The target is the PRD domain-containing protein from Lactobacillaceae.

Target sequence: MVGKLPINSKYRSAIKKLTSIVTYQLAIDIDRESLDYNRFVTHLKFFWQYMMYNNEKQSIGDLSNDMLAIIKGKKVAAYECALKIKTFIHQTYNYDLSNEDLLYMTIHIARITENTGRQHDEV

Starting binder sequence: NEDERLRRLIRRQIRKRARKIGIPVSEDFFRALKNESDFLDALFMFRPEPFIYNFPELFGPEEAKEALQPLPESYGFDFEDFF

Modelled complex:
Amino acid sequence: MVGKLPINSKYRSAIKKLTSIVTYQLAIDIDRESLDYNRFVTHLKFFWQYMMYNNEKQSIGDLSNDMLAIIKGKKVAAYECALKIKTFIHQTYNYDLSNEDLLYMTIHIARITENTGRQHDEV
Amino acid sequence: NEDERLRRLIRRQIRKRARKIGIPVSEDFFRALKNESDFLDALFMFRPEPFIYNFPELFGPEEAKEALQPLPESYGFDFEDFF
Repeated sequence: MVGKLPINSKYRSAIKKLTSIVTYQLAIDIDRESLDYNRFVTHLKFFWQYMMYNNEKQSIGDLSNDMLAIIKGKKVAAYECALKIKTFIHQTYNYDLSNEDLLYMTIHIARITENTGRQHDEV
Repeated sequence: NEDERLRRLIRRQIRKRARKIGIPVSEDFFRALKNESDFLDALFMFRPEPFIYNFPELFGPEEAKEALQPLPESYGFDFEDFF
């Protein structure tokens, strides 16, 4: 991992808060041992570094916009949750999530939500 | 139709990111993606990393490979309620 920074209470508290927004908005219990949860937390870790240390966005052109337009219709609840995260981050850190940020946030939220539902099955 | 368009967009995005960081991606990689979950996993493999897509000249091949590697199966985080 490039740009290793101290992973201390402020960063961990932000990750916890963002995770709480997901559990609250979607009314789910997240399996914190799942691969999808670990991927989500890693995404939040790198997103945090983006937000704190890189003010210029990588432009992927319209591909992120086009993908998000499709994904938000396929993952409506996850997208609505990602919008709540966008509002929280704007209010707390004065950072405006891009469509690329929303795309990845939506995908990760959808994955942990769908994984949680699949973990509900018992033998 | 929209599912096929999404898959096409994901392939193009991965190729763009892979080219930017100097990691080759073959057609065989894309042929292995069979369903939506596979495509989303592949998009996650090429997730944005801090600095790597903006400053590829600052990373050697090994750092780029590490940025793309999957997470360990167990991941030690201390999480607290916050601020």

All structures and binding outcomes described here came from computational prediction rather than measurement.

As far as predicted binding went, S37A+F44L+L71E was highly beneficial. In binder helix 3, F44 had rested against target H108, whereas the smaller leucine also reached Y104 and I107, suggesting a better fit. Loop residue 71 exchanged packing on target T42 for salt bridges to target R12 and K45, a natural pairing for an acid. Position 37 only grazed target R111 before and after. The binder shifted, and no mutation could be credited alone. This design became the parent sequence.

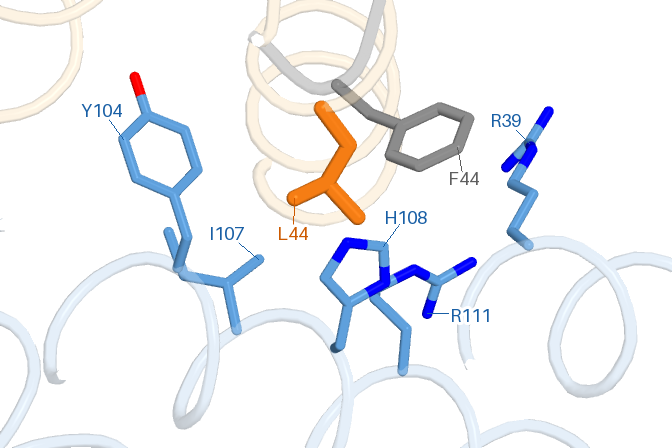
F44L beside target Y104, I107 and H108, with the old side chain gray, the new one orange and target residues blue. In every panel, a dashed line is a polar contact in that particular model; the description keeps to bonds found in a majority of the models.

With R17K+K20V+E36K, predicted affinity fell sharply. Binder E36, in helix 3, had formed salt bridges with target K74 and K75, and its replacement put a positive charge beside K74, a plausible source of repulsion. In helix 1, residue 17 left its salt bridge with target E100 to lie against I60, while position 20 had no lasting contact either way.

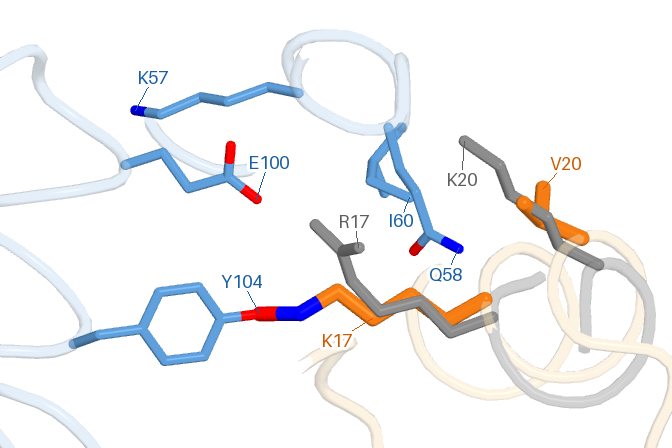
R17K and K20V with target K57, Q58, I60, E100 and Y104.

Variant L6M+A37T+E71L+P72L behaved as a severely compromised binder in the model, which could not place it reliably. In the parent sequence, L6 of helix 1 nestled among target M67, I70, I71 and K74, and E71 paired with target R12 and K45, salt bridges that leucine cannot make. Changes at these positions seemed likelier causes than those at A37 and P72, which had little or no contact.

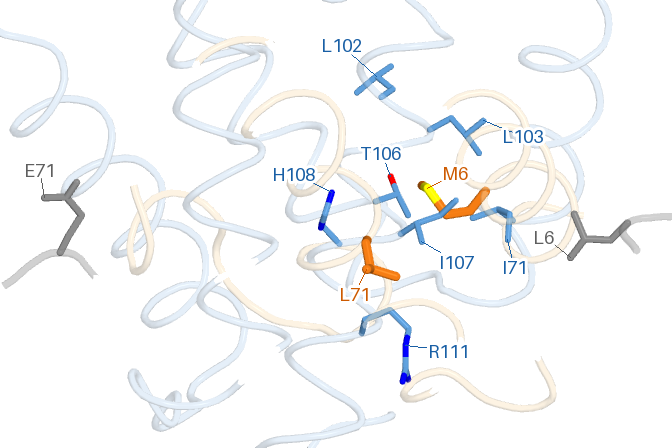
L6M and E71L, with the variant laid onto the earlier pose and target I71, L103, I107 and R111 among the residues drawn.

Predicted engagement of the target by the R5N+E49Q+Y53P+E66A variant waned. The short, neutral N5 lost the arginine's salt bridge to target D66 and only brushed I70, while A66 in helix 4 gave up a salt bridge to target R12. Binder Q49 loosened from target F46, although P53 gained a backbone hydrogen bond to the target's own Y53. Helix 1 also lost some packing on target L63 and M67 as the binder moved, so the cost may have been spread widely.

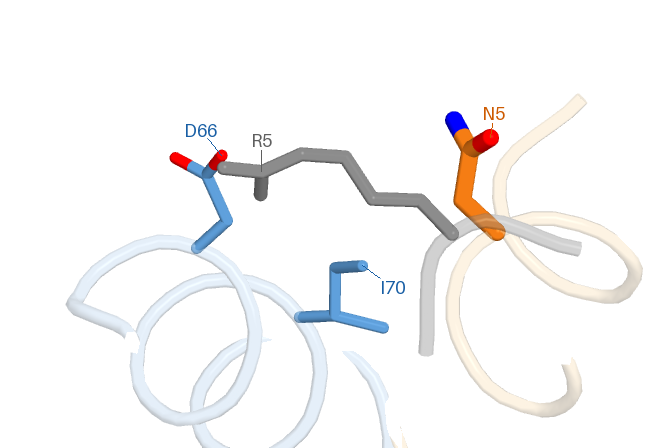
R5N beside target D66 and I70.

The modelled effect of L40V+L68G+F79Y on binding was strongly detrimental, and no dependable pose emerged. Binder L40, in helix 3, had lain against target I107 and R111, which the shorter valine might struggle to reach. L68 made no lasting contact, but glycine could have destabilized helix 4. F79Y added a hydroxyl to a loop residue that had packed on target Y24.

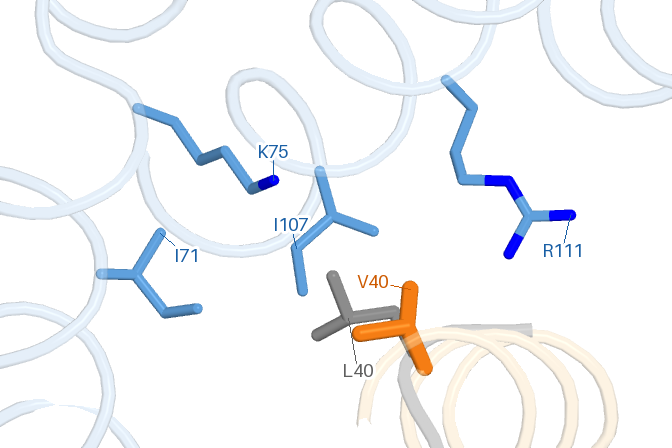
L40V with target I71, K75, I107 and R111.

For predicted binding, R12K+R17M+E36R+F79M was very damaging. Position 36 again turned from negative to positive and lost its salt bridges to target K74 and K75, strengthening the inference that this patch favored an acid. Binder M17 gave up target E100 and only skimmed Y104, and M79 no longer met target Y24. Binder K12 kept the arginine's packing on target L63.

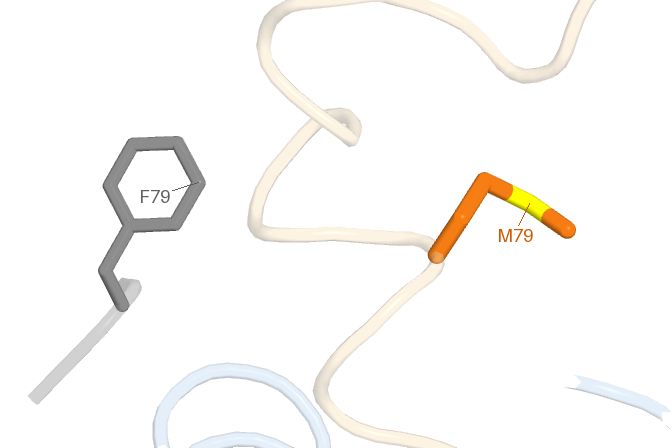
F79M, with the old binder laid onto the new pose and no target residue near enough to be drawn.

With L9W+R47Y+F51M, computed affinity stayed about where it was. The bulky W9 in helix 1 kept target M67 and exchanged D66 for the hydrophobic L103. In helix 3, Y47 retained target Y104 and added H43, while M51 lost target Q49. Other helix 1 packing slipped as the binder moved, so gains and losses may have cancelled. The parent sequence was kept.

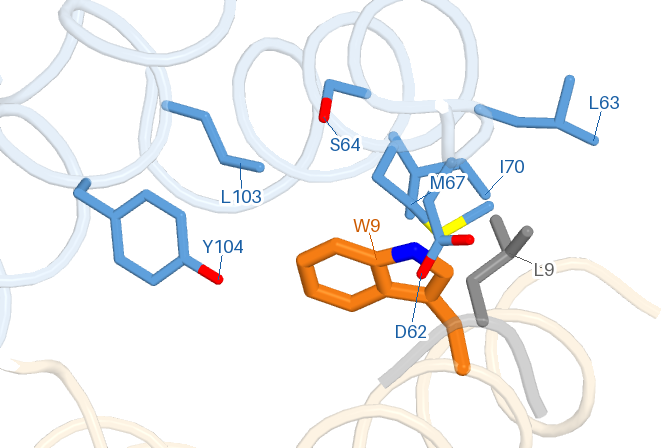
L9W among target L63, M67, I70, L103 and Y104.

Variant R5M+F59S+E73W was predicted to bind about as well as the parent sequence. Methionine at binder position 5 could not form the salt bridge to target D66 but still lay against I70, suggesting that a long side chain could serve there without a charge. In the loops, S59 lost the phenylalanine's contact with target Q49, and position 73 stayed clear of the target.

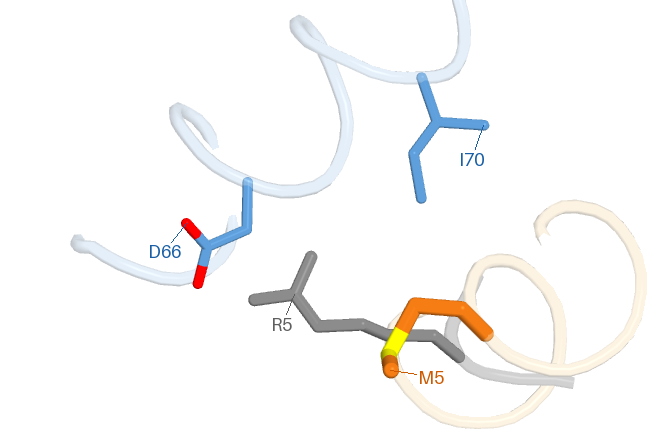
R5M beside target D66 and I70.

Modelled engagement by the R12S+E66Y+E73D variant persisted essentially unchanged. The small S12 only grazed target L63, though binder L9 now packed there and may have compensated. Binder Y66 traded the salt bridge with target R12 for glancing contact with Q49 and N55, and D73 brushed target Y11. Neither original contact appeared essential.

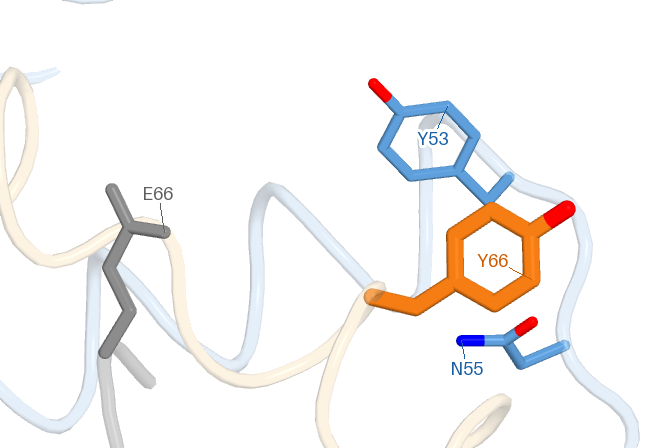
E66Y near target Y53 and N55, with the old binder laid onto the new pose.

The effect of E66V+Y75H+F82L on predicted binding was roughly neutral. Binder residue 66 again lost its salt bridge to target R12. Among the loop residues, H75 gave up the tyrosine's packing on target R12 and K16, and L82 lost target I21. That so much could go at no clear cost suggested these contacts were peripheral.

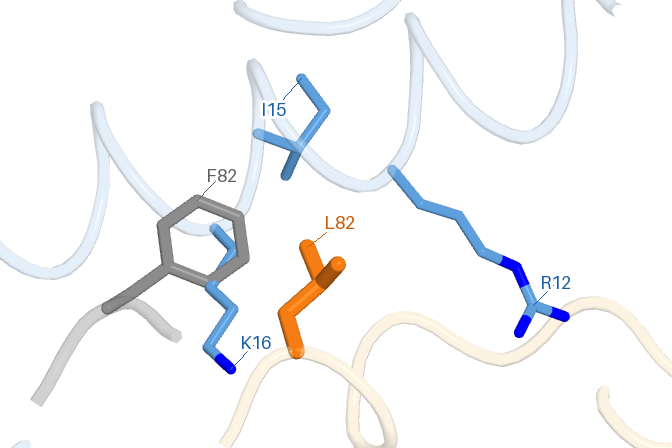
F82L near target R12, I15 and K16, with the old binder laid onto the new pose.

In terms of expected binding, R12M+A37Q+L40A+Y75D was detrimental. Alanine at binder position 40 scarcely reached target I107 and R111, where leucine had packed, making lost hydrophobic contact a likely contributor. Binder Q37 now leaned on R111 and L43 on I107, perhaps softening the loss. M12 still packed on target L63, while D75 left target R12 and K16 and only brushed S13.

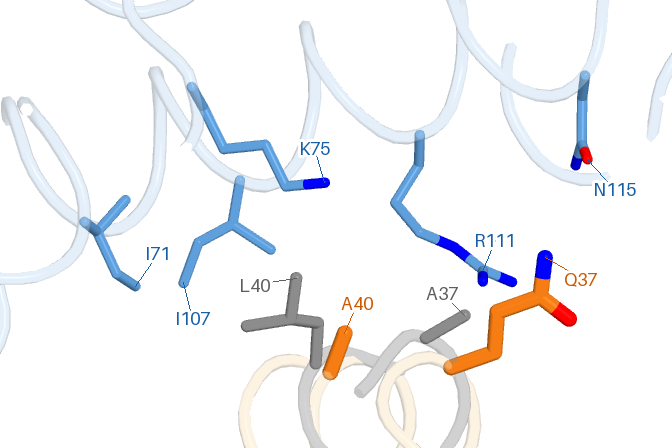
L40A and A37Q with target I71, K75, I107 and R111.

With D3E+L6M+E80F, predicted affinity fell. Binder E3 preserved the salt bridge to target K74, and loop position 80 made no lasting contact in either form. M6 kept target M67, I70 and I71 but lost K74, and binder L44 slipped off target Y104. Both designs carrying L6M had fared worse, hinting that branched leucine fitted this hydrophobic patch better than flexible methionine.

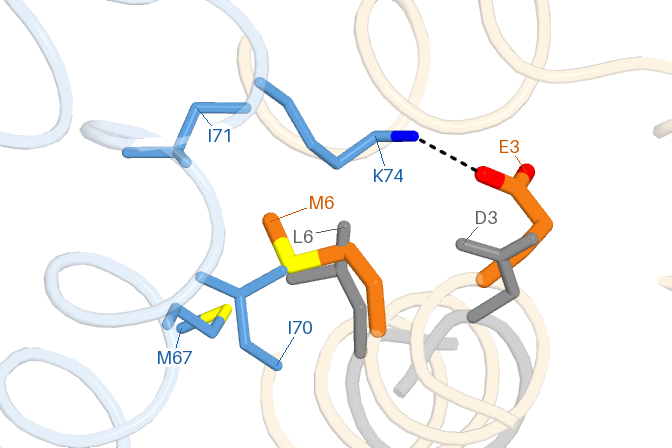
L6M and D3E beside target M67, I70, I71 and K74.

Variant L9F+I10E+K20R+F59M was modelled as a much poorer binder, with no trustworthy placement on the target. Binder L9 had packed on target D66 and M67, but the earlier tolerance of tryptophan argued against bulk alone as the cause. I10E put a charge where a hydrophobic residue had grazed M67, and might have disturbed that surface or the binder's fold. K20 had no lasting contact, and F59's contact with target Q49 had already appeared dispensable.

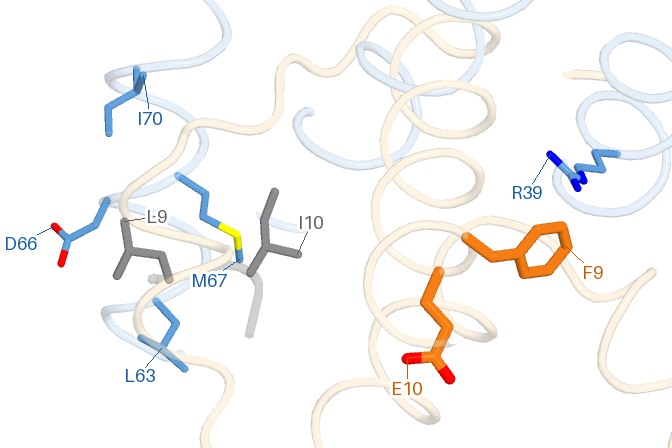
L9F and I10E near target L63, D66, M67 and I70, with the variant laid onto the earlier pose.

Predicted engagement by the L40I+I52V+P70Q variant waned greatly. Binder I40 still packed on target I107 and R111, position 52 remained out of contact, and loop residue 70 went from brushing target N38 to resting on K45. These contacts did not explain the drop. Isoleucine branches closer to the backbone than leucine and may have suited helix 3 less well.

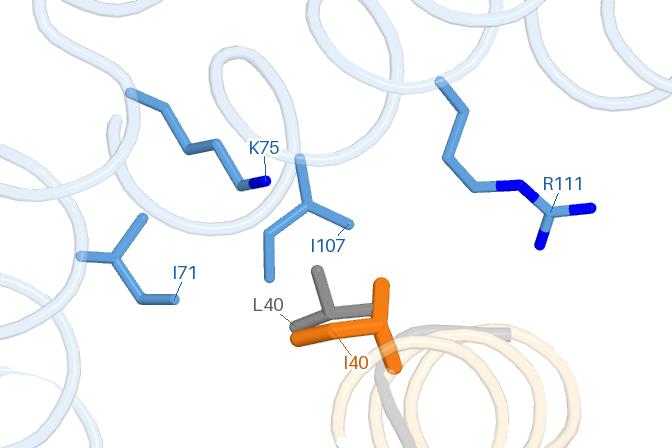
L40I with target I71, K75, I107 and R111.

The computed effect of Q13M+L44A+F83L on binding was highly unfavorable. Alanine at binder position 44 made only glancing contact with target Y104, I107, H108 and R111, probably leaving unfilled the space leucine had occupied. New backbone hydrogen bonds to Y104 did not make up the difference. In helix 1, M13 kept target M67 and exchanged L63 for S64, while L6 lost M67. Position 83 stayed out of contact.

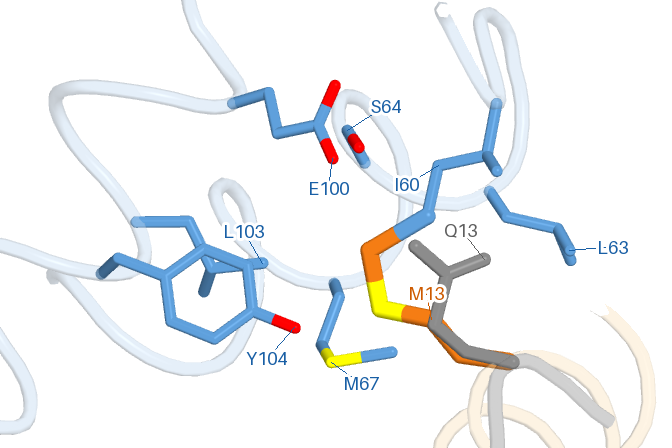
Q13M among target L63, S64, M67 and Y104.

As far as predicted binding went, R17S+P48A+F59I+E73D was beneficial. None of the new side chains held a lasting contact, and the binder lost both R17's salt bridge to target E100 and F59's packing on target Q49. That salt bridge was therefore an unlikely sole explanation for the earlier declines. In the shifted pose, binder E63 gained a backbone hydrogen bond to target K45, and E71 packed on target R12. Replacing proline may have steadied helix 3, but the cause remained uncertain. This design became the parent sequence.

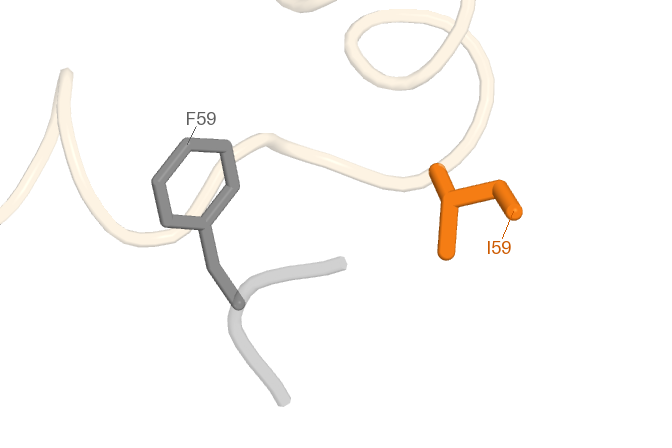
F59I, with the old binder laid onto the new pose and no target residue within drawing range.

With I10V+L43V+S74E, modelled affinity fell. Binder V43, in helix 3, kept target Y104 and added M67, V10 grazed M67 as isoleucine had, and position 74 stayed out of contact. The mutated residues' contacts offered no clear explanation, although binder L6 lost M67 as the pose moved, and valine is generally less comfortable in a helix than leucine.

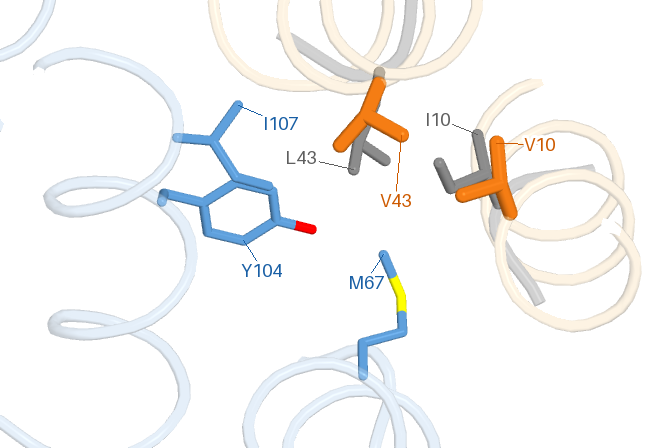
L43V and I10V with target M67, Y104 and I107.

Variant K16R+P50V+F51A behaved as an improved binder in the prediction. In helix 1, R16 settled against target L63, where lysine had only brushed D62 and L63. In helix 3, V50 gave up the proline's contact with target Y50, but A51 packed on target F46, whereas the phenylalanine had held no lasting contact. The smaller residue may have allowed a closer approach, though its share of the gain was unknown. Binder F83 lost target Y24. This design became the parent sequence.

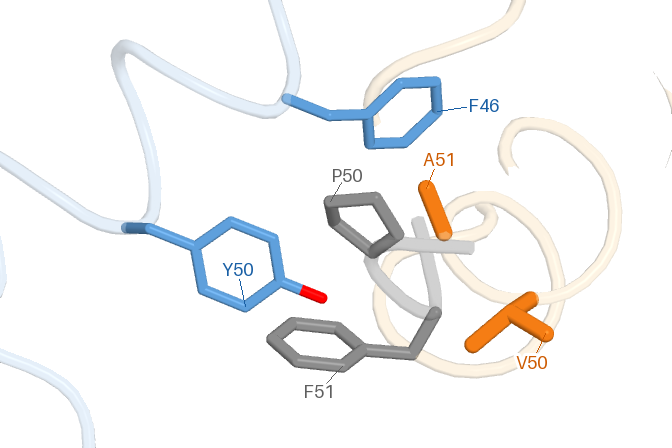
F51A and P50V near target F46 and Y50, with the old binder laid onto the new pose.

Predicted engagement by the E2R+R5W+L40Q variant waned drastically, leaving no reliable pose. Binder E2 had only skimmed target I70, while R5 had packed on it and formed a salt bridge with D66, which tryptophan cannot do. L40Q replaced the hydrophobic partner of target I107 with a polar side chain. Every design that changed L40 had fared worse, making this the leading suspect.

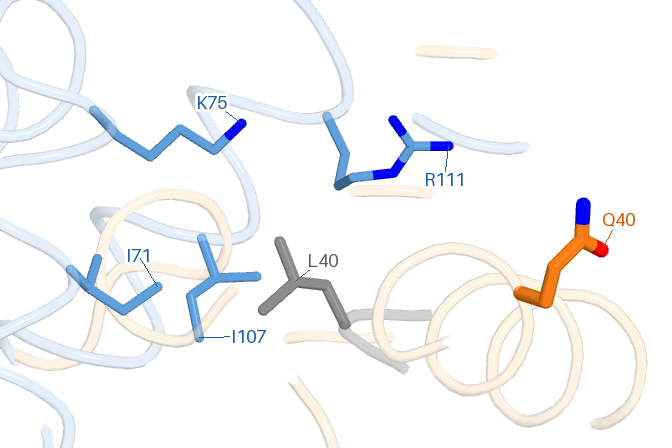
L40Q with target I71, K75, I107 and R111, with the variant laid onto the earlier pose.

The best design overall carried S37A+F44L+L71E, R17S+P48A+F59I+E73D and K16R+P50V+F51A. It had a confidently modelled interface and was predicted to bind far better than the starting binder.

Final binder sequence: NEDERLRRLIRRQIRRSARKIGIPVSEDFFRALKNEADFLDALLMFRAEVAIYNFPELIGPEEAKEALQPEPDSYGFDFEDFF

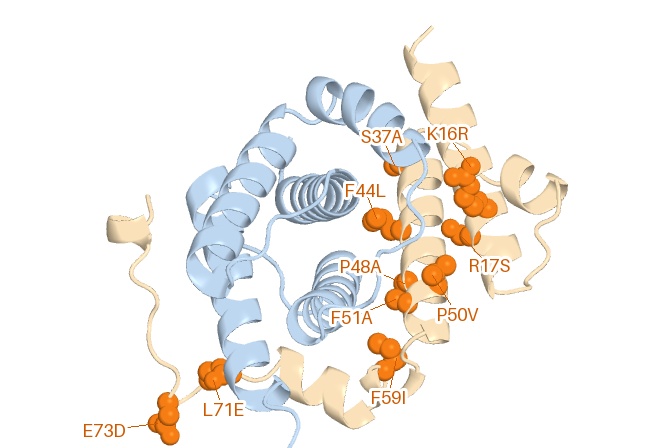
The final complex, with the target pale blue, the binder pale orange and side chains that differ from the start as orange spheres.

Because mutations always came in groups, preferences at single positions remained inferences. The predictions favored a hydrophobic center built from binder helices 1 and 3, with L6 against target M67, I70 and I71, L40 against I107, L43 against Y104, and L44 against Y104, I107 and H108. Leucine appeared best suited to each position. Alongside this center, binder A51, I52, F55, L58 and I59 covered target F46 in the final model, and R16 packed on target L63.

Around the nonpolar patches, the predictions favored acids facing the target's positive residues, particularly binder E36 beside K74 and K75 and binder E71 beside R12. Binder D3 paired with target K74, and D41 with R39 and R111 despite the nearby target D36, though neither acid was ever removed. The binder's charges at positions 5, 12, 17 and 66 appeared more negotiable, as did the aromatic loop residues at 75 and 82.

The changes to avoid, as far as the predictions showed, were a positive charge at binder position 36, loss of the acid at 71, methionine at 6, valine at 43, alanine at 44, and smaller, polar or differently branched replacements for L40.